Student: A histidine stands out on one strand of this binding site. The target is a YqaJ viral recombinase domain-containing protein from Rhipicephalus, possibly just one domain of it.

Target sequence: MITASVAYSVFTRVNTIRTKAGPHDLRALLRVLMRESRVTNEDMQRGITLEPVAKEAYKNQNTHHKGLQLHDCGLSILRGKPFIGASPDAIITCECCSPRLLEVKCPRSLERFTEYEVVYQGGKMQLKQNSRYFCQTQVQMGVTELPSTEVFVYVSDAENMTLNVTFLQDYFDEVVERATFFFQALRIASHA

Starting design, a 63-residue minibinder: MPKYRIVKENLTQEELKKYMEERGIPVRFSGERFVTYFNEDSKRLIVSYDKKTKRFKVIQIFR

Predicted starting complex, target first:
Amino acid sequence: MITASVAYSVFTRVNTIRTKAGPHDLRALLRVLMRESRVTNEDMQRGITLEPVAKEAYKNQNTHHKGLQLHDCGLSILRGKPFIGASPDAIITCECCSPRLLEVKCPRSLERFTEYEVVYQGGKMQLKQNSRYFCQTQVQMGVTELPSTEVFVYVSDAENMTLNVTFLQDYFDEVVERATFFFQALRIASHA
Amino acid sequence: MPKYRIVKENLTQEELKKYMEERGIPVRFSGERFVTYFNEDSKRLIVSYDKKTKRFKVIQIFR
């Protein structure tokens, strides 16, 4: 299963697999992909611990949306490609707006997150398209077929921001193509 | 026109499986997590789980 959270590593490494001659050691490749997540056990635990707190903060900051609800979701599978899936942190619904995804990120520093992952473009802050988090949101939107995501970047109740991300079909199609190639390569190697 | 509708609430695990299977969407469980397949006839249904009540809801999204 290739999930939205791992898709960036697959997306970036497929060219290496395609351009090198000879058989690949896919166990070693899997280990590299796991290390390339750049999420430590401490950072992973921080995200797990803070996600419910961040969701509550999101709701408290958005009381102007009448009937606002966050619906926790399970793993959704891409239609026609059951080896690709996504687990958005929630679906956001309210009476005034179309349903959209929520993805929570809990970095240690908003300033460093902004420096690394965000650009100012068109008069707005936007998630960089070369960010692994951009890739994650595209997979989540493509699998769930929802056209937008709010990325809630939460450090504390006093230090947080929301980034709006729109679905890009061409980007998602390329992620799917590369993920499909990787999955097929894994299947071939597993029979060796 | 509503953009979404909660079509089922407070379903047990078995009730969810029955409801989704009747619509061609297999639901599988692994511990506290669940997996749904989407097919073309059911692409607008999303499953949500409430850990406090241990019950499921089904949300229909309109395009």

Tutor: That is the target's His71, which meets the binder's Ser48 and Ile59. Nearby, the binder's third strand pairs with the target's Leu75 and Ile77 through backbone hydrogen bonds. Every structure and binding change here is computed, and none is confirmed by measurement. Each trial mutates the baseline, the best design so far.

Student: Ile46, on the binder's fourth strand, rests against the target's Ile91. Is phenylalanine in place of Ile46 good or bad for binding?

Tutor: Good, by prediction, and it becomes the baseline. The ring keeps Ile91 and reaches the target's Thr144 and Leu146, while the binder's Ile61 also meets Ile91. It probably fills a largely hydrophobic space that isoleucine leaves partly empty.

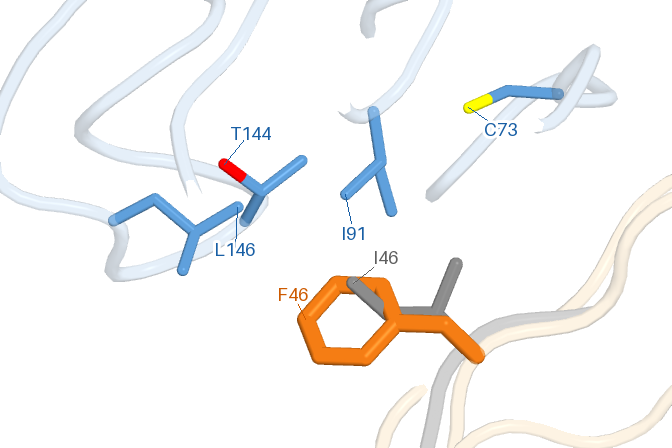
Phenylalanine in place of Ile46 near the target's Ile91, Thr144 and Leu146, with the old side chain gray, the new one orange and target residues blue. Throughout, dashed lines are the polar contacts of just the one model drawn; the discussion ignores those that don't recur across predictions.

Student: The next trial puts arginine in place of Lys3, tryptophan in place of both Val35 and Asn39, and valine in place of Phe46. On the target, Lys3 grazes Cys96 through Pro99, Val35 covers Leu75 and Ile77, and Asn39 brushes Arg79. Does binding survive intact?

Tutor: No, it is predicted to weaken greatly. Trp39 gains the target's Arg79 and Glu145, but Val46 keeps only Ile91, Trp35 loses Ile77, and Arg3 just skims Pro99. The binder's Thr36 also loses its backbone bond to Ile77. Poorer packing and strand pairing may both contribute.

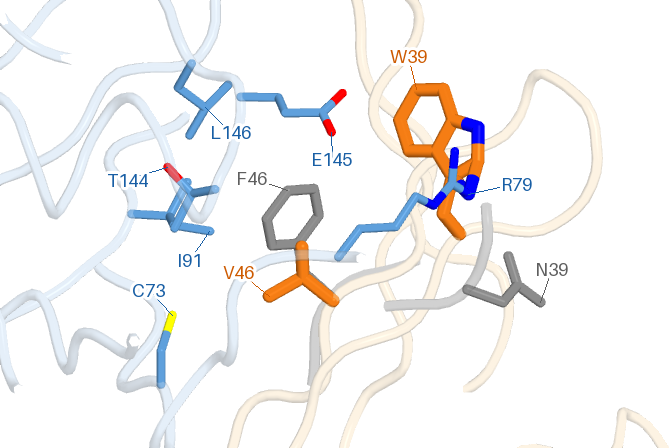
Valine in place of Phe46 and tryptophan in place of Asn39, with the target's Arg79, Ile91, Thr144, Glu145 and Leu146.

Student: Tyr4, on the binder's first strand, lies against the target's Thr93 and Pro99. Phe34, on the third, touches Gly74 and pairs with Leu75. How do leucine in place of Tyr4 and arginine in place of Phe34 compare with the baseline?

Tutor: They probably underperform it badly, and the binder cannot be placed reliably. Two aromatic rings disappear together, so neither mutation can be blamed alone.

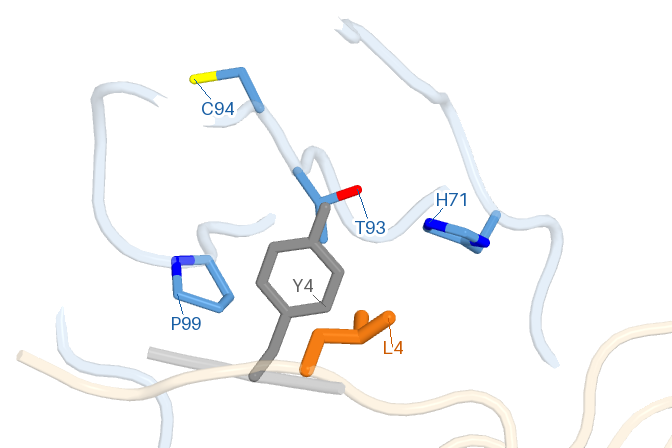
Leucine in place of Tyr4, with the target's His71, Thr93 and Pro99.

Student: Arg63, the binder's last residue, forms a salt bridge with the target's Glu145. Good or bad: tyrosine in place of both Arg63 and the lightly engaged Lys3?

Tutor: Bad, in the model. Tyr3 settles against the target's Cys97, Ser98 and Pro99, but Tyr63 finds no lasting partner. The lost charge pair may outweigh the added packing.

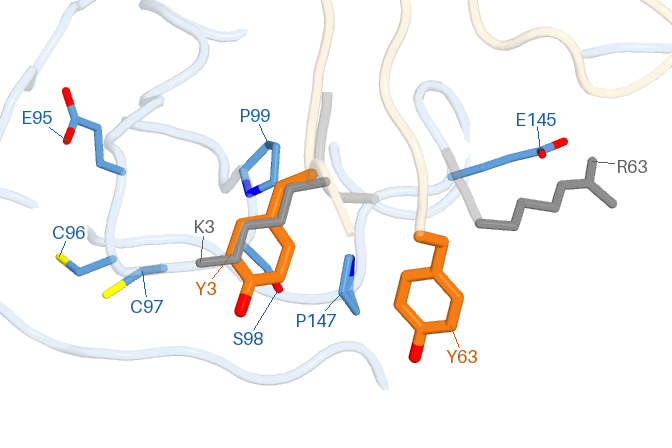
Tyrosine in place of Lys3 and Arg63, with the target's Cys97, Ser98, Pro99 and Glu145.

Student: The binder's loop residue Phe38 nestles against the target's Ser76, Val143 and Thr144, and Phe46 shares Thr144. Does binding withstand tryptophan in place of both phenylalanines?

Tutor: No, predicted binding falls sharply. Trp38 only grazes the target's Ile77, Trp46 trades Leu146 for Cys73, and the binder's Arg44 loses its hydrogen bond to the backbone of Glu145. Two larger rings probably crowd this region.

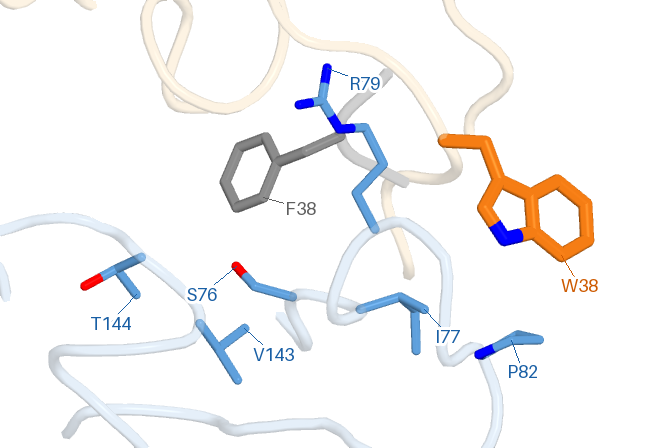
Tryptophan in place of Phe38, with the target's Ser76, Ile77, Val143 and Thr144.

Student: Tyr37, on the binder's third strand, leans on the target's Ile77. How do you rate tryptophan in place of Tyr37?

Tutor: It probably matches the baseline, so tyrosine stays. Tryptophan touches the same isoleucine, and its extra surface apparently finds nothing more to cover.

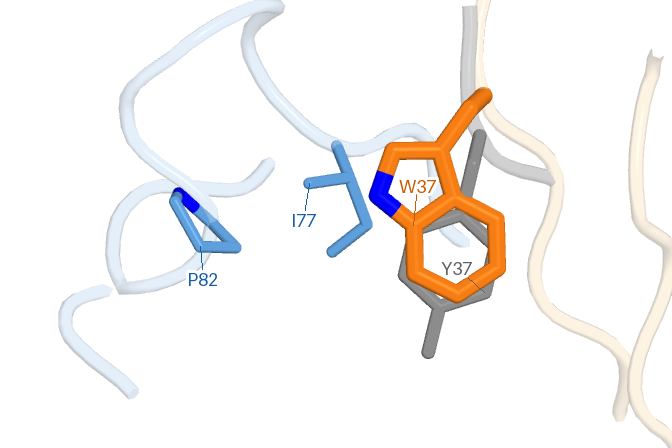
Tryptophan in place of Tyr37, with the target's Ile77 and Pro82.

Student: The binder's Thr36 makes backbone bonds to the target's Leu75 and Ile77, while Val47, on the fourth strand, skims Asp72 through Gly74. Is leucine in place of both Thr36 and Val47 good or bad?

Tutor: Bad, the prediction says, though the contacts persist and don't explain it. Threonine and valine branch close to the backbone, which suits strands, so leucine may support the binder's sheet less well.

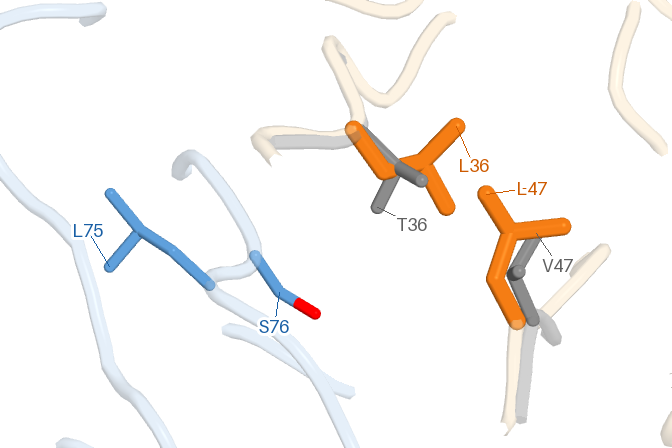
Leucine in place of Thr36 and Val47, with the target's Leu75 and Ser76.

Student: Back to Tyr4, beside the target's Thr93 and Pro99. Does binding survive methionine in place of Tyr4 intact?

Tutor: No, it is expected to weaken. Methionine keeps Thr93 but loses Pro99. Aromatic rings stack well against proline, and a flexible chain is probably a poor substitute.

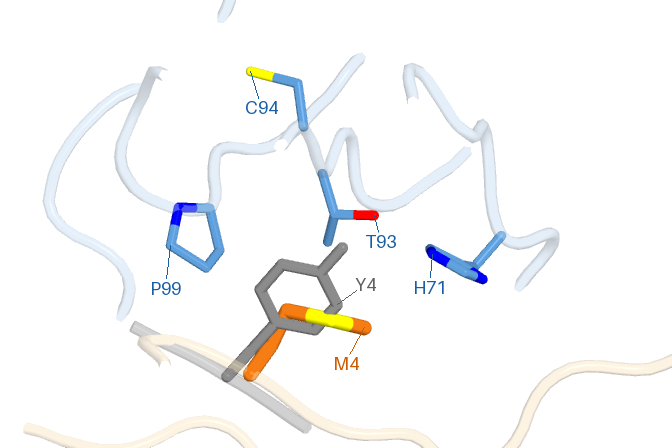
Methionine in place of Tyr4, with the target's His71, Thr93 and Pro99.

Student: Now asparagine in place of Ile6, methionine in place of Val35, glutamate in place of Ser48 and leucine in place of Ile61, all on strands. On the target, Ile6 brushes Gln69 and His71, Val35 covers Leu75 and Ile77, Ser48 touches His71 and hydrogen-bonds to Asp72's backbone, and Ile61 meets Ile91, Pro99 and Leu146. How does this compare?

Tutor: It probably falls far short of the baseline, with no trustworthy model of the complex. Glutamate near the acidic Asp72 is one suspect, but the mutations can't be separated.

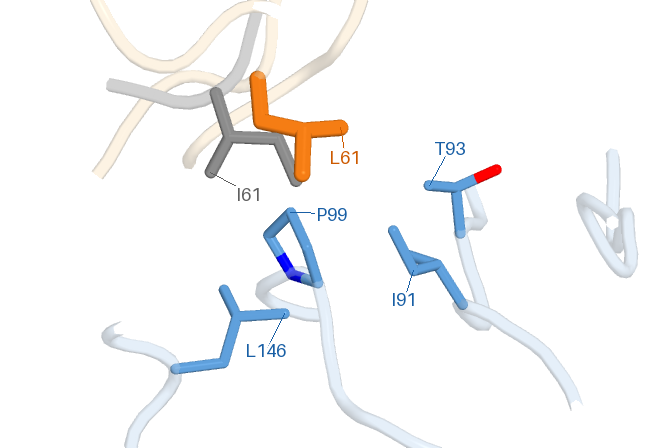
Leucine in place of Ile61, with the target's Ile91, Pro99 and Leu146.

Student: The binder's Tyr49 pairs through its backbone with the target's Asp72, and Lys57, on the fifth strand, rests on His71 and hydrogen-bonds to it. Good or bad: arginine in place of Tyr49 with histidine in place of Lys57?

Tutor: Bad, as computed. Arg49 hardly reaches Asp72 despite their opposite charges, and His57 has no stable target partner. Histidine may be too short to do lysine's job.

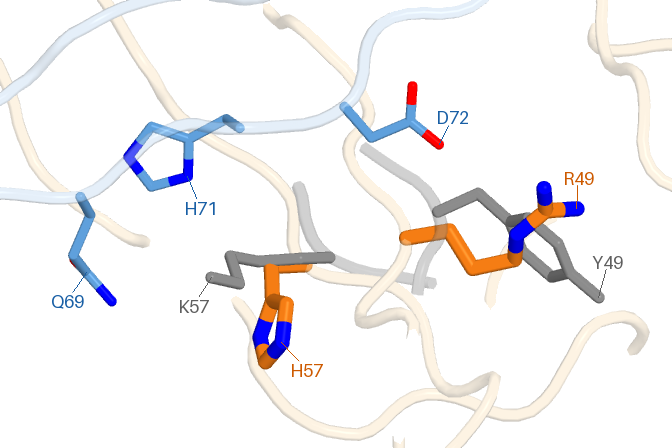
Histidine in place of Lys57 and arginine in place of Tyr49, with the target's His71 and Asp72.

Student: Consider isoleucine in place of Val35, methionine in place of Phe46, alanine in place of Ser48 and aspartate in place of Lys57. The first two positions cover the target's Leu75 and Ile91 patches, and the others flank His71. Does binding hold up?

Tutor: No, the predicted loss is large, and the binder's position becomes uncertain. A ring, a hydroxyl and a positive charge all go at once, and any could matter.

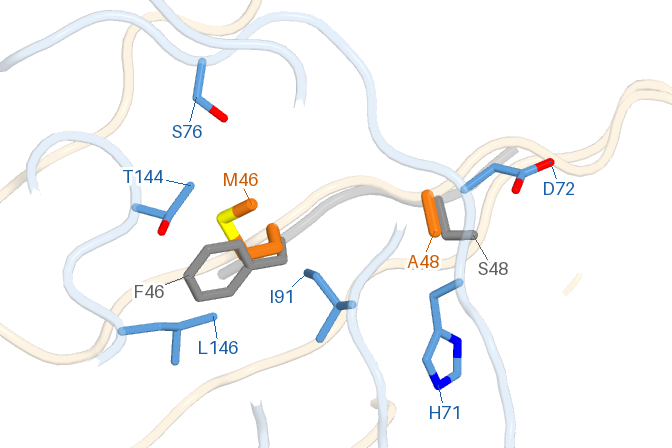
Methionine in place of Phe46 and alanine in place of Ser48, with the target's His71, Asp72, Ile91 and Leu146.

Student: What about leucine in place of Tyr4 with serine in place of Phe46? Those rings cover the target's Pro99 and Ile91, respectively.

Tutor: That probably does far worse than the baseline, and no dependable binding arrangement emerges. This fits the earlier single mutations, which favor a ring at each position.

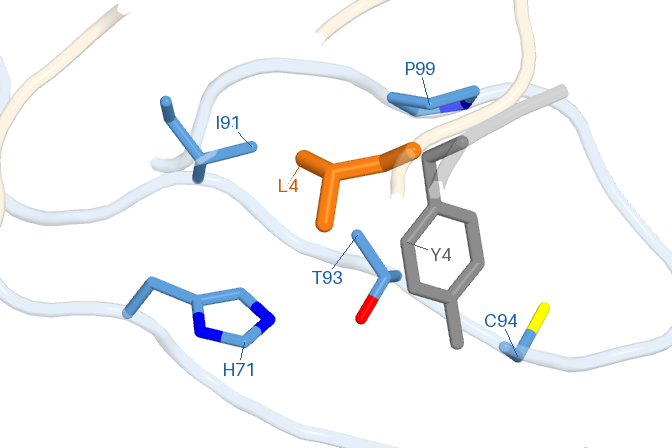
Leucine in place of Tyr4, with the target's Ile91, Thr93 and Pro99.

Student: Val35 still covers the target's Leu75 and Ile77, and Tyr49 pairs with Asp72. Is isoleucine in place of Val35 with glutamine in place of Tyr49 good or bad?

Tutor: Good, by prediction, and both join the baseline. Both positions keep their contacts, while the binder's Lys51 gains the target's Asp72 and Arg44 stops resting against Glu145. Isoleucine may cover the hydrophobic pair more fully while still suiting a strand. The credit can't be divided, but its earlier appearance shows how little a group's result says about one member.

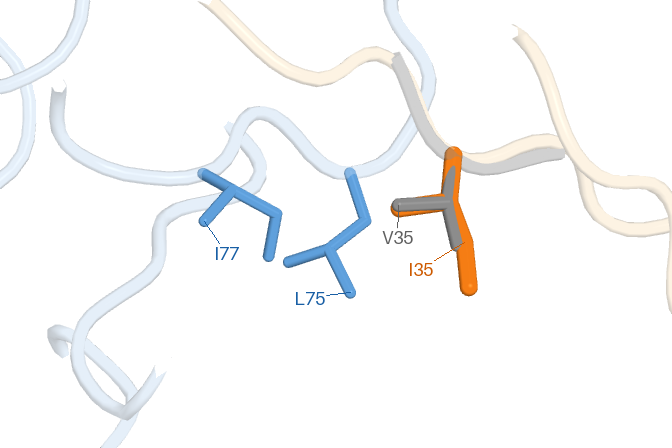
Isoleucine in place of Val35, with the target's Leu75 and Ile77.

Student: The binder's Val47 has only glancing contact with the target's Asp72 through Gly74. Does binding survive phenylalanine in place of Val47 intact?

Tutor: No, it weakens greatly in the model. The ring merely brushes Asp72, while the binder's Phe38 loses the target's Ser76 and Phe46 loses Leu146. The bulk probably disturbs the binder's own packing and shifts those rings.

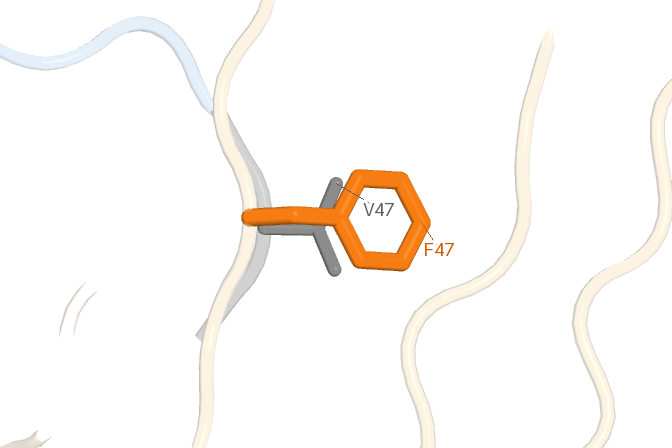
Phenylalanine in place of Val47, with no target residue close enough to draw.

Student: Next come glutamine in place of Met1, leucine in place of Pro2, asparagine in place of Arg23 and tyrosine in place of Phe34. The binder's first two residues and the helical Arg23 make no regular target contact, while Phe34 touches Gly74 and pairs with Leu75. How does this compare?

Tutor: It probably outperforms the baseline, and all four carry forward. Gln1 and Leu2 both touch and hydrogen-bond to the target's Ser98, Leu2 through its backbone, and Leu2 also reaches Pro147. Tyr34 adds a hydrogen bond to Gly74's backbone, while Asn23 stays uninvolved. These gains seem to outweigh what the binder loses: Lys3 against Ser98, Phe46 against Leu146, and Gln49's backbone bond to Asp72. No single mutation is isolated.

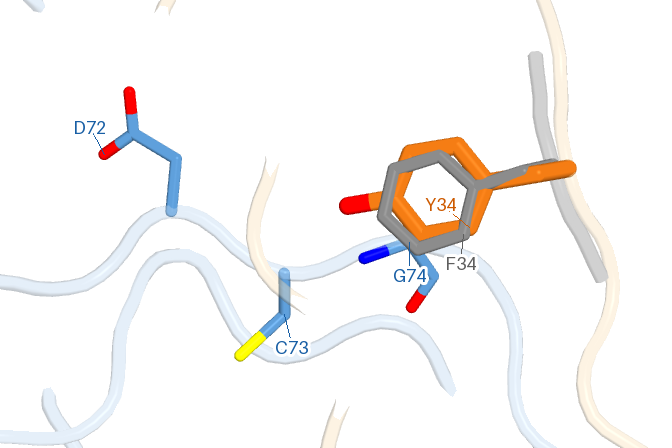
Tyrosine in place of Phe34, with the target's Asp72, Cys73 and Gly74.

Student: Glu40, in a binder loop, skirts the target's Arg79 and Gly80. Good or bad: asparagine in place of Glu40?

Tutor: Bad, the model suggests. Asn40 still grazes Arg79, and the binder's Asp41 gains a salt bridge to that arginine, but Phe38 loses both Ser76 and its backbone bond to Ile77. The loop probably shifts at the expense of strand pairing.

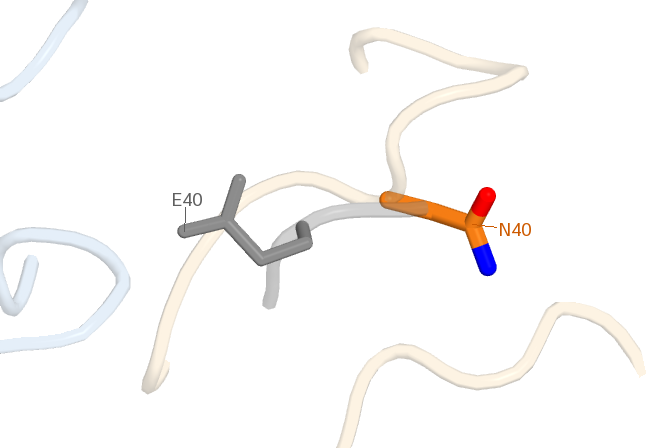
Asparagine in place of Glu40, with the old binder laid onto the new pose and no target residue close enough to draw.

Student: Which design comes out best overall?

Tutor: The one carrying Gln1, Leu2, Asn23, Tyr34, Ile35, Phe46 and Gln49. It is predicted to bind far better than the start, with a confidently modelled interface.

Final sequence: QLKYRIVKENLTQEELKKYMEENGIPVRFSGERYITYFNEDSKRLFVSQDKKTKRFKVIQIFR

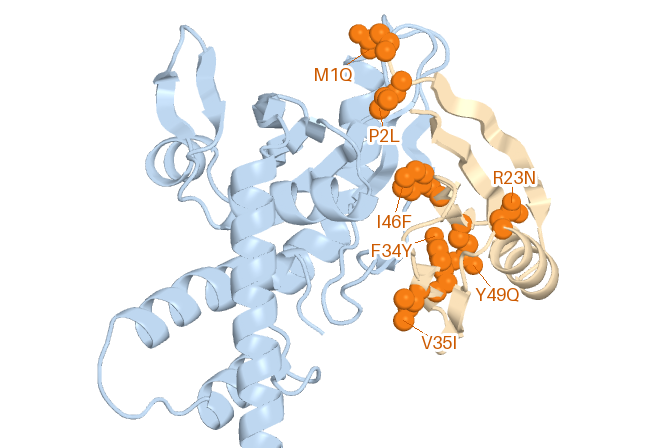
The whole final complex, with the target pale blue, the binder pale orange and side chains that differ from the start as orange spheres.

Student: So what does this target want from a binder?

Tutor: The predictions favor a strand paired with the target's Leu75 and Ile77, with a branched hydrophobic side chain at binder position 35 covering both. Aromatic rings belong at binder positions 46, against Ile91 and Thr144, and 4, against Pro99. The best model also sets Tyr34 against the target's Gly74 and Phe38 against Ser76 and Val143.

Around that packing, it keeps the binder's Ser48 and Lys57 at the target's His71, pairs Lys51 with Asp72 and Arg63 with Glu145, and brings its first residues to Ser98. Some of that support comes only from grouped mutations or modelled contacts. The predictions argue against enlarging the binder's Val47, putting tryptophan at both 38 and 46, dropping the ring at 4, or exchanging Glu40 for asparagine.